# Designing a nanobody against a DUF6088 family protein from Bacteroidales

Target sequence: MPSIEENILTAIKAKGRGSIFFPSDFTSYGEVKAIGKSLERLTAKGDIIRLARGIYLYPEIDTVLGLGILMPSGKATQL

Starting nanobody, numbered sequentially along the chain: DVQLQASGGGSVQAGGSLRLSCVASQNLSGRYIMGWYRQVPGSQRERVALIVIDFVLYAGSVEGRFTISRDNAKNSIYLQMNNLKPEDSAVYYCRASNGRTYWGQGTQVTVSS

The two are predicted to dock like this:
Amino acid sequence: MPSIEENILTAIKAKGRGSIFFPSDFTSYGEVKAIGKSLERLTAKGDIIRLARGIYLYPEIDTVLGLGILMPSGKATQL
Amino acid sequence: DVQLQASGGGSVQAGGSLRLSCVASQNLSGRYIMGWYRQVPGSQRERVALIVIDFVLYAGSVEGRFTISRDNAKNSIYLQMNNLKPEDSAVYYCRASNGRTYWGQGTQVTVSS
């Protein structure tokens, strides 16, 4: 059976890169703590970026910045 | 489908200012990354400024000179362009994304030296 984390990542990928997510988007997937842990793990693995508390981004790949993440394009700014 | 209309382009002398506007057909404030891109002929579009919620990102070449902002009541974003340089001349495009990308029509900005 797919884990909560796997189900969340599948849903994020289905939405597409350049999408914003909140933990409340996944309340039907499991308990609040399990959803939070899943989002932490996905962030740690580099699948998504945490913009702020409770705000996540599935980043676009920018070929000018390589396969890098939009936010760390040489500036410590939000996004 | 989301429709975007950009306006406010024009011709200005170097050092001048322009303000671009982009009106969306619906409220995009919560789930969309919105922004401005620009393109000169023969080059790919380049990112100028992005806004999502209250977070902004600028290209290094425009940081400190350009300001992106949003008016949710008008379903609009703006790009205030100050201290314009000839290298800022391009067609500017408004973009919105929520996993799917929507582009506005371009508006020409021409900066004379």

All structures and binding effects described here are computed predictions, not measurements.

## The arginines of CDR3 and CDR1

The starting nanobody is our parent sequence until a variant outperforms it. In its CDR3, R95 forms a salt bridge with target E60. Does R95G leave predicted binding unchanged?

No, predicted binding goes down, and the variant has no reliable placement on the target. Glycine removes the whole side chain and loosens the backbone, so the cost may involve loop support as well as charge.

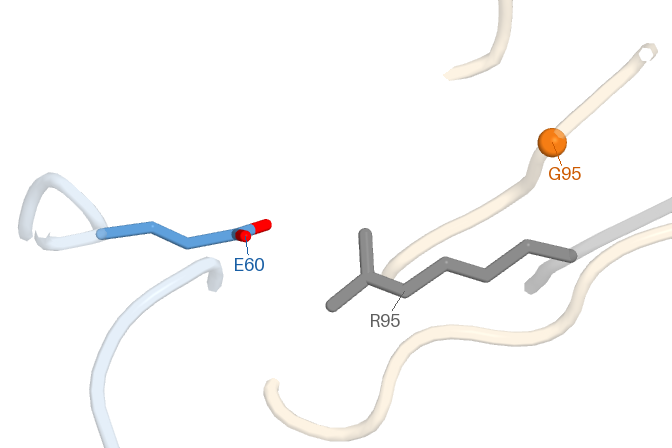
R95G near target E60, with the old side chain in gray, the new one in orange and target residues in blue. Dashes in these pictures mark polar contacts in a single prediction; only those that persist from model to model count as bonds in the text.

In CDR1, the binder's R31 rests against target F22 and pairs with the charge of target D25. What is the net effect on modelled binding of R31Q?

It is a net loss, with no dependable binding position. Glutamine is polar but neutral, so it probably cannot replace an ionic partner for the aspartate.

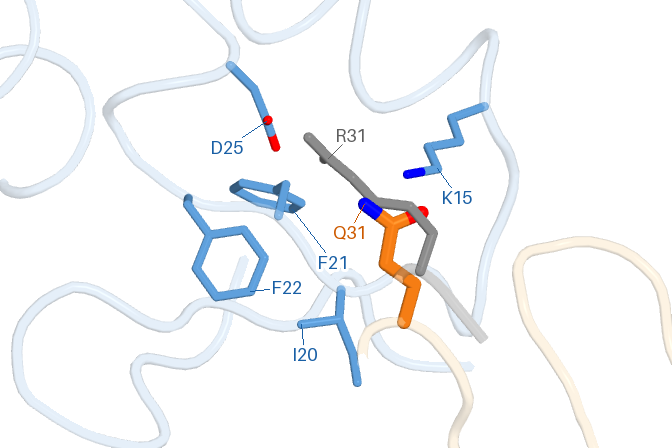
R31Q with target K15, I20, F21, F22 and D25.

R31K places a different positive side chain at the same contact with target F22 and D25. What does it do to predicted affinity?

It lowers it, and the complex is again uncertain. Charge alone seems insufficient. Arginine's flat guanidinium group can lie against a ring while donating several hydrogen bonds, a combination neither lysine nor glutamine matches.

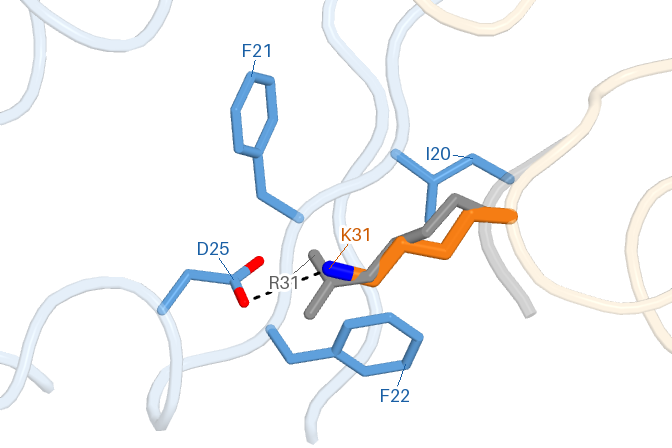
R31K with target I20, F21, F22 and D25.

## CDR2 and the target's C-terminal stretch

The binder's V56 only grazes target T77. Imagine a variant that differs from the parent sequence by V56L alone. How would its computed affinity compare?

It is roughly unchanged, and the parent sequence stays. Leucine brushes T77 just as lightly, so the extra carbon apparently finds little to bury.

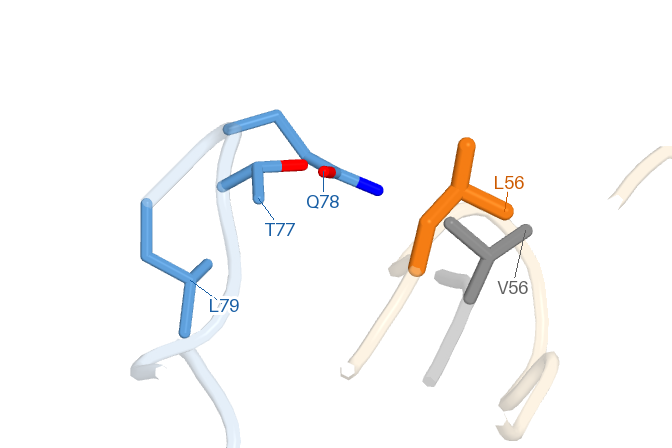
V56L with target T77, Q78 and L79.

V56F replaces that same light touch on target T77 with an aromatic ring. Might this variant be expected to bind more poorly?

No, predicted binding is similar, and valine is retained. The ring skims target M71 and S73, while the binder's N98 gains a backbone hydrogen bond to target K15. Position 56 seems to lie at a roomy edge where hydrophobic size matters little.

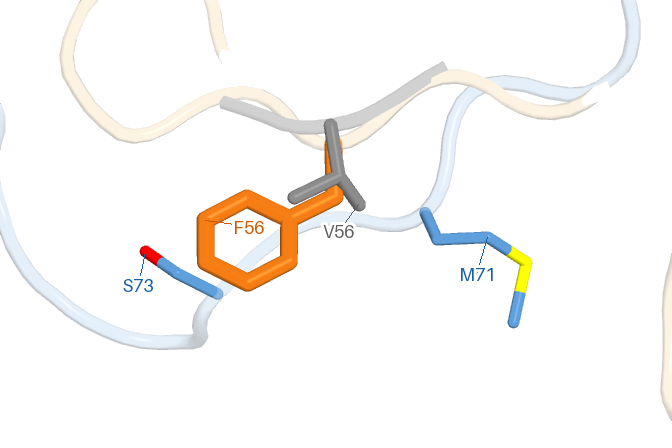
V56F with target M71 and S73, the old binder laid onto the new pose.

## CDR3 and the target around G18 and E60

R95E reverses the charge on the binder's side of the salt bridge with target E60. Does it leave modelled binding unchanged?

No, modelled binding falls, and no convincing complex emerges. Two carboxylates would now face each other, making repulsion a likely cause.

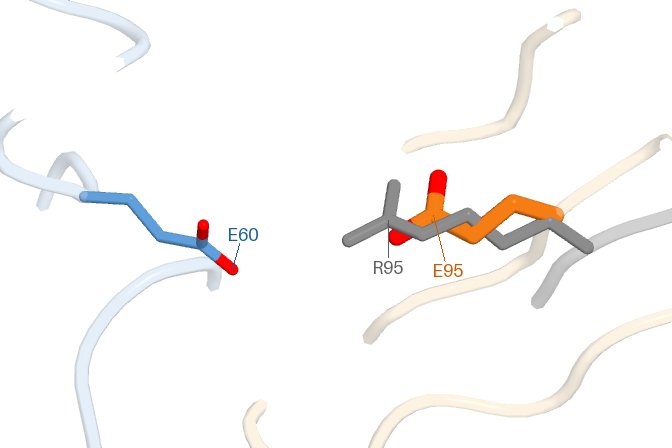
R95E with target E60.

The binder's N98 makes a backbone hydrogen bond to target S19. What net effect on binding is predicted for N98R?

The prediction is a large loss, with the binder's position left unresolved. A backbone bond could in principle survive a side-chain swap. However, asparagine accommodates unusual turn geometries, and a long positive side chain may be unwelcome near target K15.

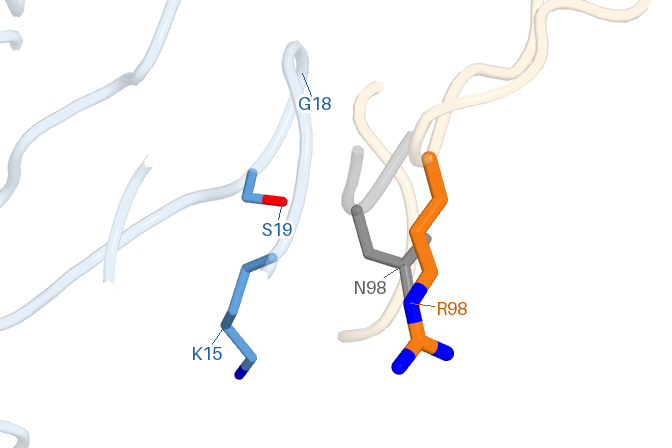
N98R with target K15, G18 and S19.

Next door, the binder's S97 lightly touches target R17, G18 and E60. What does S97P do to computed affinity?

It reduces it, leaving no trustworthy arrangement of the two proteins. Proline restricts the backbone and lacks an amide hydrogen, which could distort the segment that presents binder N98 and G99 to target S19.

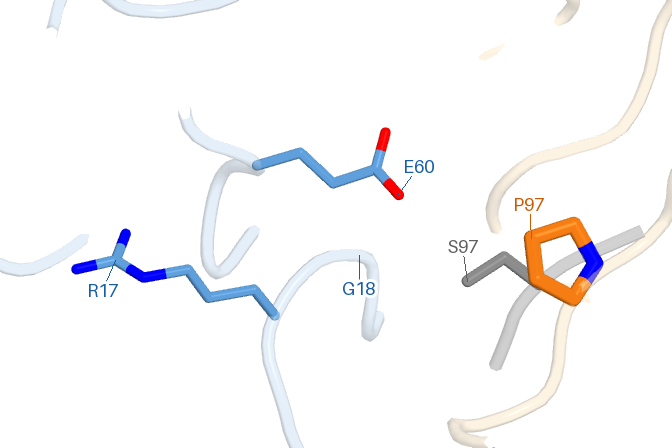
S97P with target R17, G18 and E60, the variant laid onto the earlier design's pose.

Picture the parent sequence with only R95H, so that histidine replaces the arginine paired with target E60. How would predicted affinity compare?

It is comparable, so arginine stays. H95 makes no steady target contact, but the binder's framework R47 now packs against and hydrogen-bonds to target T63, and binder N98 gains a backbone hydrogen bond to target K15. The salt bridge therefore looks dispensable. Histidine may preserve local structure that glycine cannot, while avoiding glutamate's negative charge.

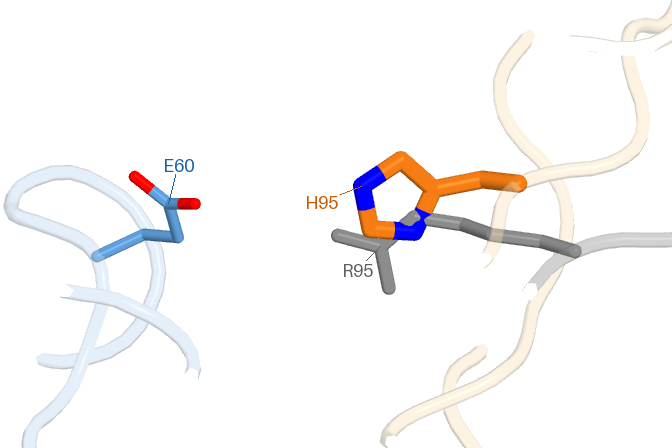
R95H with target E60.

S97F puts a phenyl ring where the binder's serine grazes target R17, G18 and E60. Might poorer binding be expected?

Yes, far poorer binding is predicted, and the variant finds no secure seat on the target. The serine lies close to the target's backbone, where there is probably too little room for a ring.

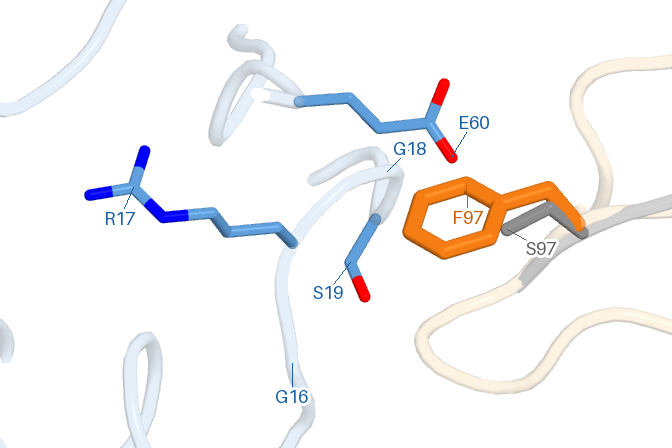
S97F with target G16, R17, G18, S19 and E60, the variant laid onto the earlier design's pose.

## Across the three binding loops

In CDR2, the binder's F55 packs against target A52, and in CDR3 its G99 makes a backbone hydrogen bond to target S19. Does F55I/G99V leave predicted binding unchanged?

No, predicted binding drops, and the docking becomes uncertain. Both new side chains branch close to the backbone, which could strain either loop, particularly where glycine has been. The paired change cannot show which mutation is responsible.

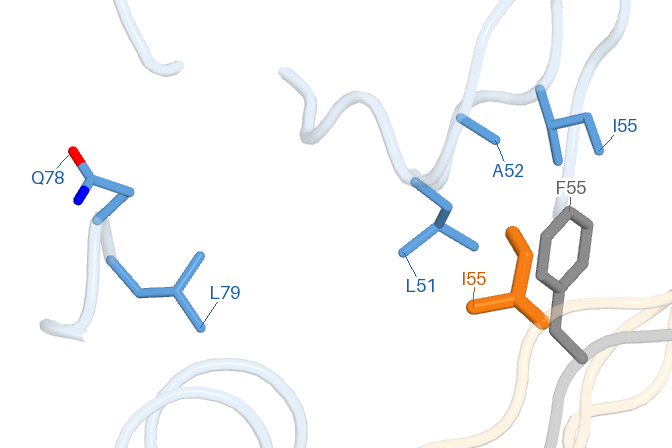
The F55I mutation with target L51, A52, I55, Q78 and L79.

The binder's G30, just before R31 in CDR1, has no lasting contact with the target. What is the net effect of G30F on computed binding?

It is a net gain, and this variant becomes the parent sequence. F30 packs against target F22, plausibly covering aromatic surface that glycine cannot reach. CDR3 also rearranges its hydrogen bonds: binder N98 and G99 both release target S19, with N98 making a backbone bond to target K15 and G99 pairing backbone to backbone with target G18. Either change could contribute.

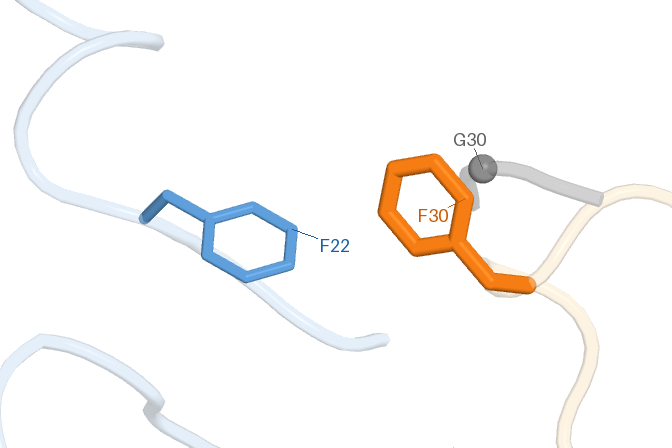
G30F with target F22.

In CDR2, the binder's Y58 also lacks a steady target contact. What does Y58T do to predicted affinity?

Nothing meaningful happens to it, and the parent sequence keeps its tyrosine. T58 only brushes target M71, which suggests that neither side chain contributes much here.

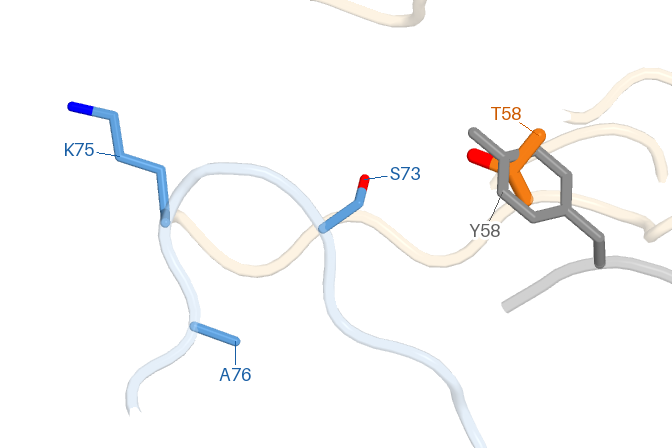
Y58T with target S73, K75 and A76.

In the current parent sequence, binder S97 hydrogen-bonds to the backbone of target G18, and binder N98 has its backbone bond to target K15. Imagine changing both through S97G/N98E. How would modelled affinity compare?

It is much lower, and no well-defined complex forms in the prediction. Glycine removes the hydroxyl and adds flexibility, while glutamate changes length and charge. Their effects cannot be separated, though a loss with both glutamate and arginine at 98 hints that asparagine's shape matters there.

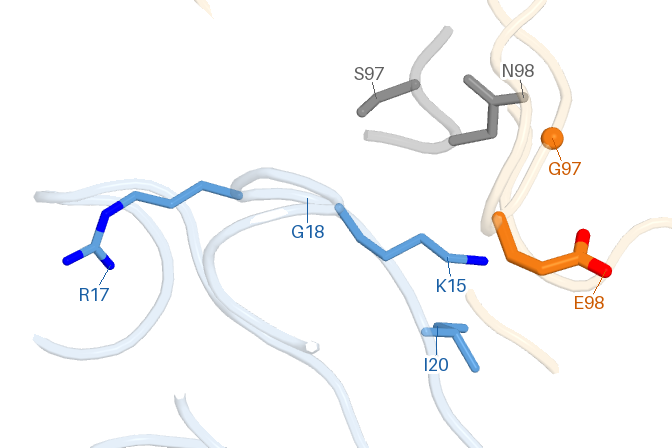
S97G/N98E with target K15, R17, G18 and I20.

The binder's L57 in CDR2 sits against a hydrophobic stretch of the target formed by L67, I69 and L70. Might L57Y be expected to bind more poorly?

No, it should bind better according to the prediction, and it joins G30F in the parent sequence. Y57 packs only on target L70, and binder F30 loses its contact with target F22, so the contacts do not explain the gain. A broad ring may simply suit this surface better.

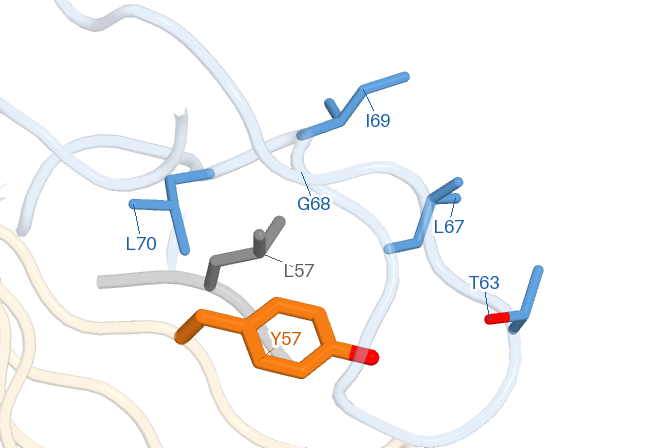
L57Y with target T63, L67, G68, I69 and L70.

Binder Y57 now lies against target L70, while binder S97 still bonds to the backbone of target G18. Does Y57H/S97A leave computed binding unchanged?

No, computed binding weakens. H57 packs on target L79 instead, and A97 barely reaches target G18. Binder G99 regains its backbone bond to target S19, but binder V52 loses target L51, and binder F55 loses target M71 and P72. Reduced CDR2 packing and the missing hydroxyl are both plausible causes, and neither mutation is tested alone.

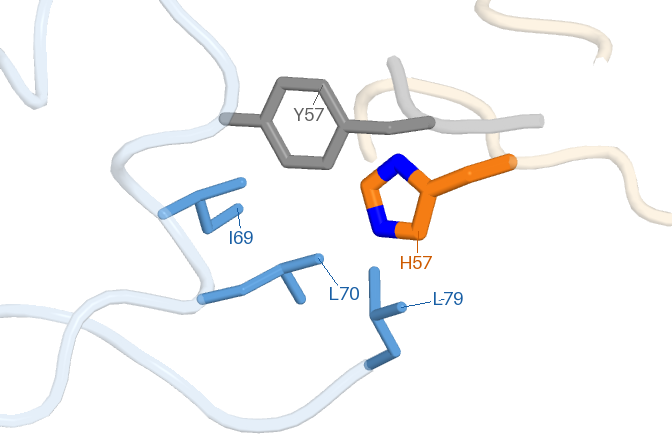
The Y57H mutation with target I69, L70 and L79.

In the parent sequence, binder F55 contacts target L51, A52, M71 and P72, and binder S97 has its hydrogen bond to target G18. What is the net effect of F55L/S97V on predicted binding?

The result is a net gain, and both mutations are carried forward. The binder shifts on the target, with L55 packing on target L51 and V97 on target G18. Binder F30 returns to target F22, framework Q44 meets target V64, and binder G99 trades its bond with target G18 for one with S19. Binder I33 loses target G18. Compact hydrophobic side chains may allow a better overall fit, but neither mutation can take the credit alone.

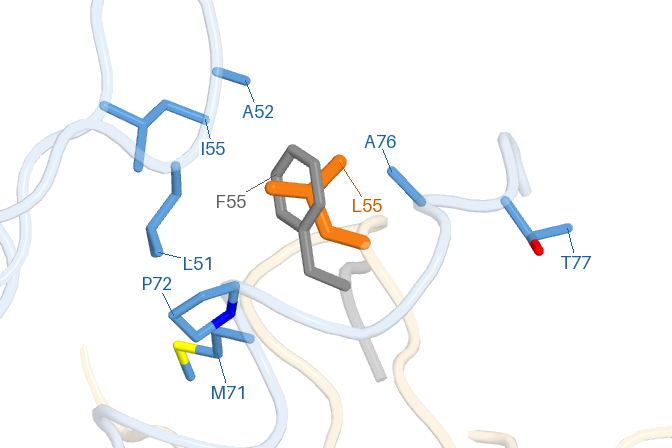
The F55L mutation with target L51, A52, I55, M71, P72, A76 and T77.

The binder's V52 packs against target I20 and L51, whereas its Y58 makes no consistent contact. What does V52D/Y58W do to modelled affinity?

It lowers it sharply, with no credible docking, so the parent sequence stands. Burying a carboxylate between two hydrophobic residues is a likely cause. Position 58 tolerates threonine, but that does not rule out a cost from the much larger tryptophan.

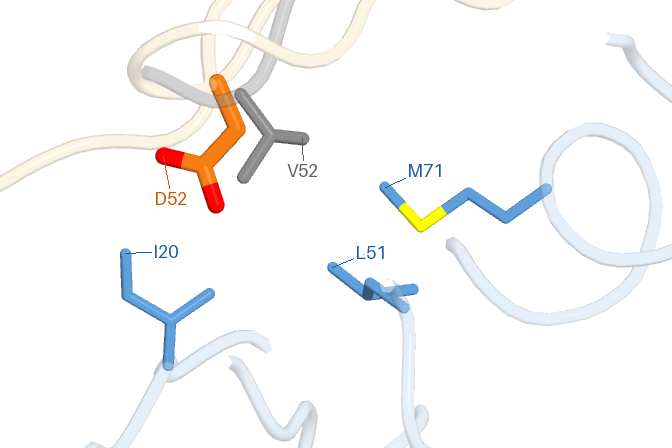
The V52D mutation with target I20, L51 and M71, the variant laid onto the earlier design's pose.

## The interface as a whole

The best design carries G30F/F55L/L57Y/S97V. It is predicted to bind far better than the starting nanobody, although its modelled interface is only moderately certain.

Final sequence: DVQLQASGGGSVQAGGSLRLSCVASQNLSFRYIMGWYRQVPGSQRERVALIVIDLVYYAGSVEGRFTISRDNAKNSIYLQMNNLKPEDSAVYYCRAVNGRTYWGQGTQVTVSS

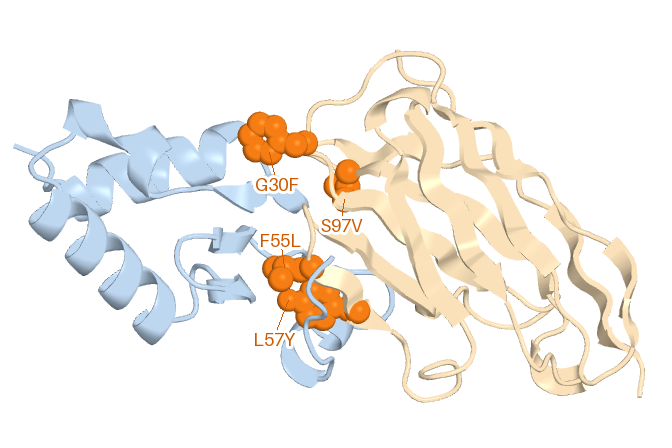
The whole final complex, with the target in pale blue, the binder in pale orange and the side chains that differ from the start as orange spheres.

The predictions favor a hydrophobic core over target I20, F22, L51 and I55, covered by binder F30, I33, V52, I53 and L55. Beside it, binder R31 packs on target I20 and F22 and pairs with D25, a role for which arginine is preferred over lysine or glutamine. An aromatic ring is favored at binder position 30, and tyrosine over leucine at 57, where it ends up against target M71. Binder Y37, Q44, R45, R47 and L50 extend the interface over target V64, L65, I69 and L70, though none of these is mutated here.

In CDR3, the predictions favor a compact segment against target K15, G18 and S19. Valine at binder position 97 does well together with leucine at 55, while N98 and G99 supply hydrogen bonds. Binder R95 pairs with target E60, but histidine serves about equally well. Binder positions 56 and 58 tolerate the single mutations tried without a predicted gain.

The predictions argue against glycine or glutamate at binder position 95, proline or phenylalanine at 97, and arginine at 98. With less certainty, because these come from paired mutations, they also discourage glutamate at 98, valine at 99 and a negative charge at 52 within the hydrophobic core.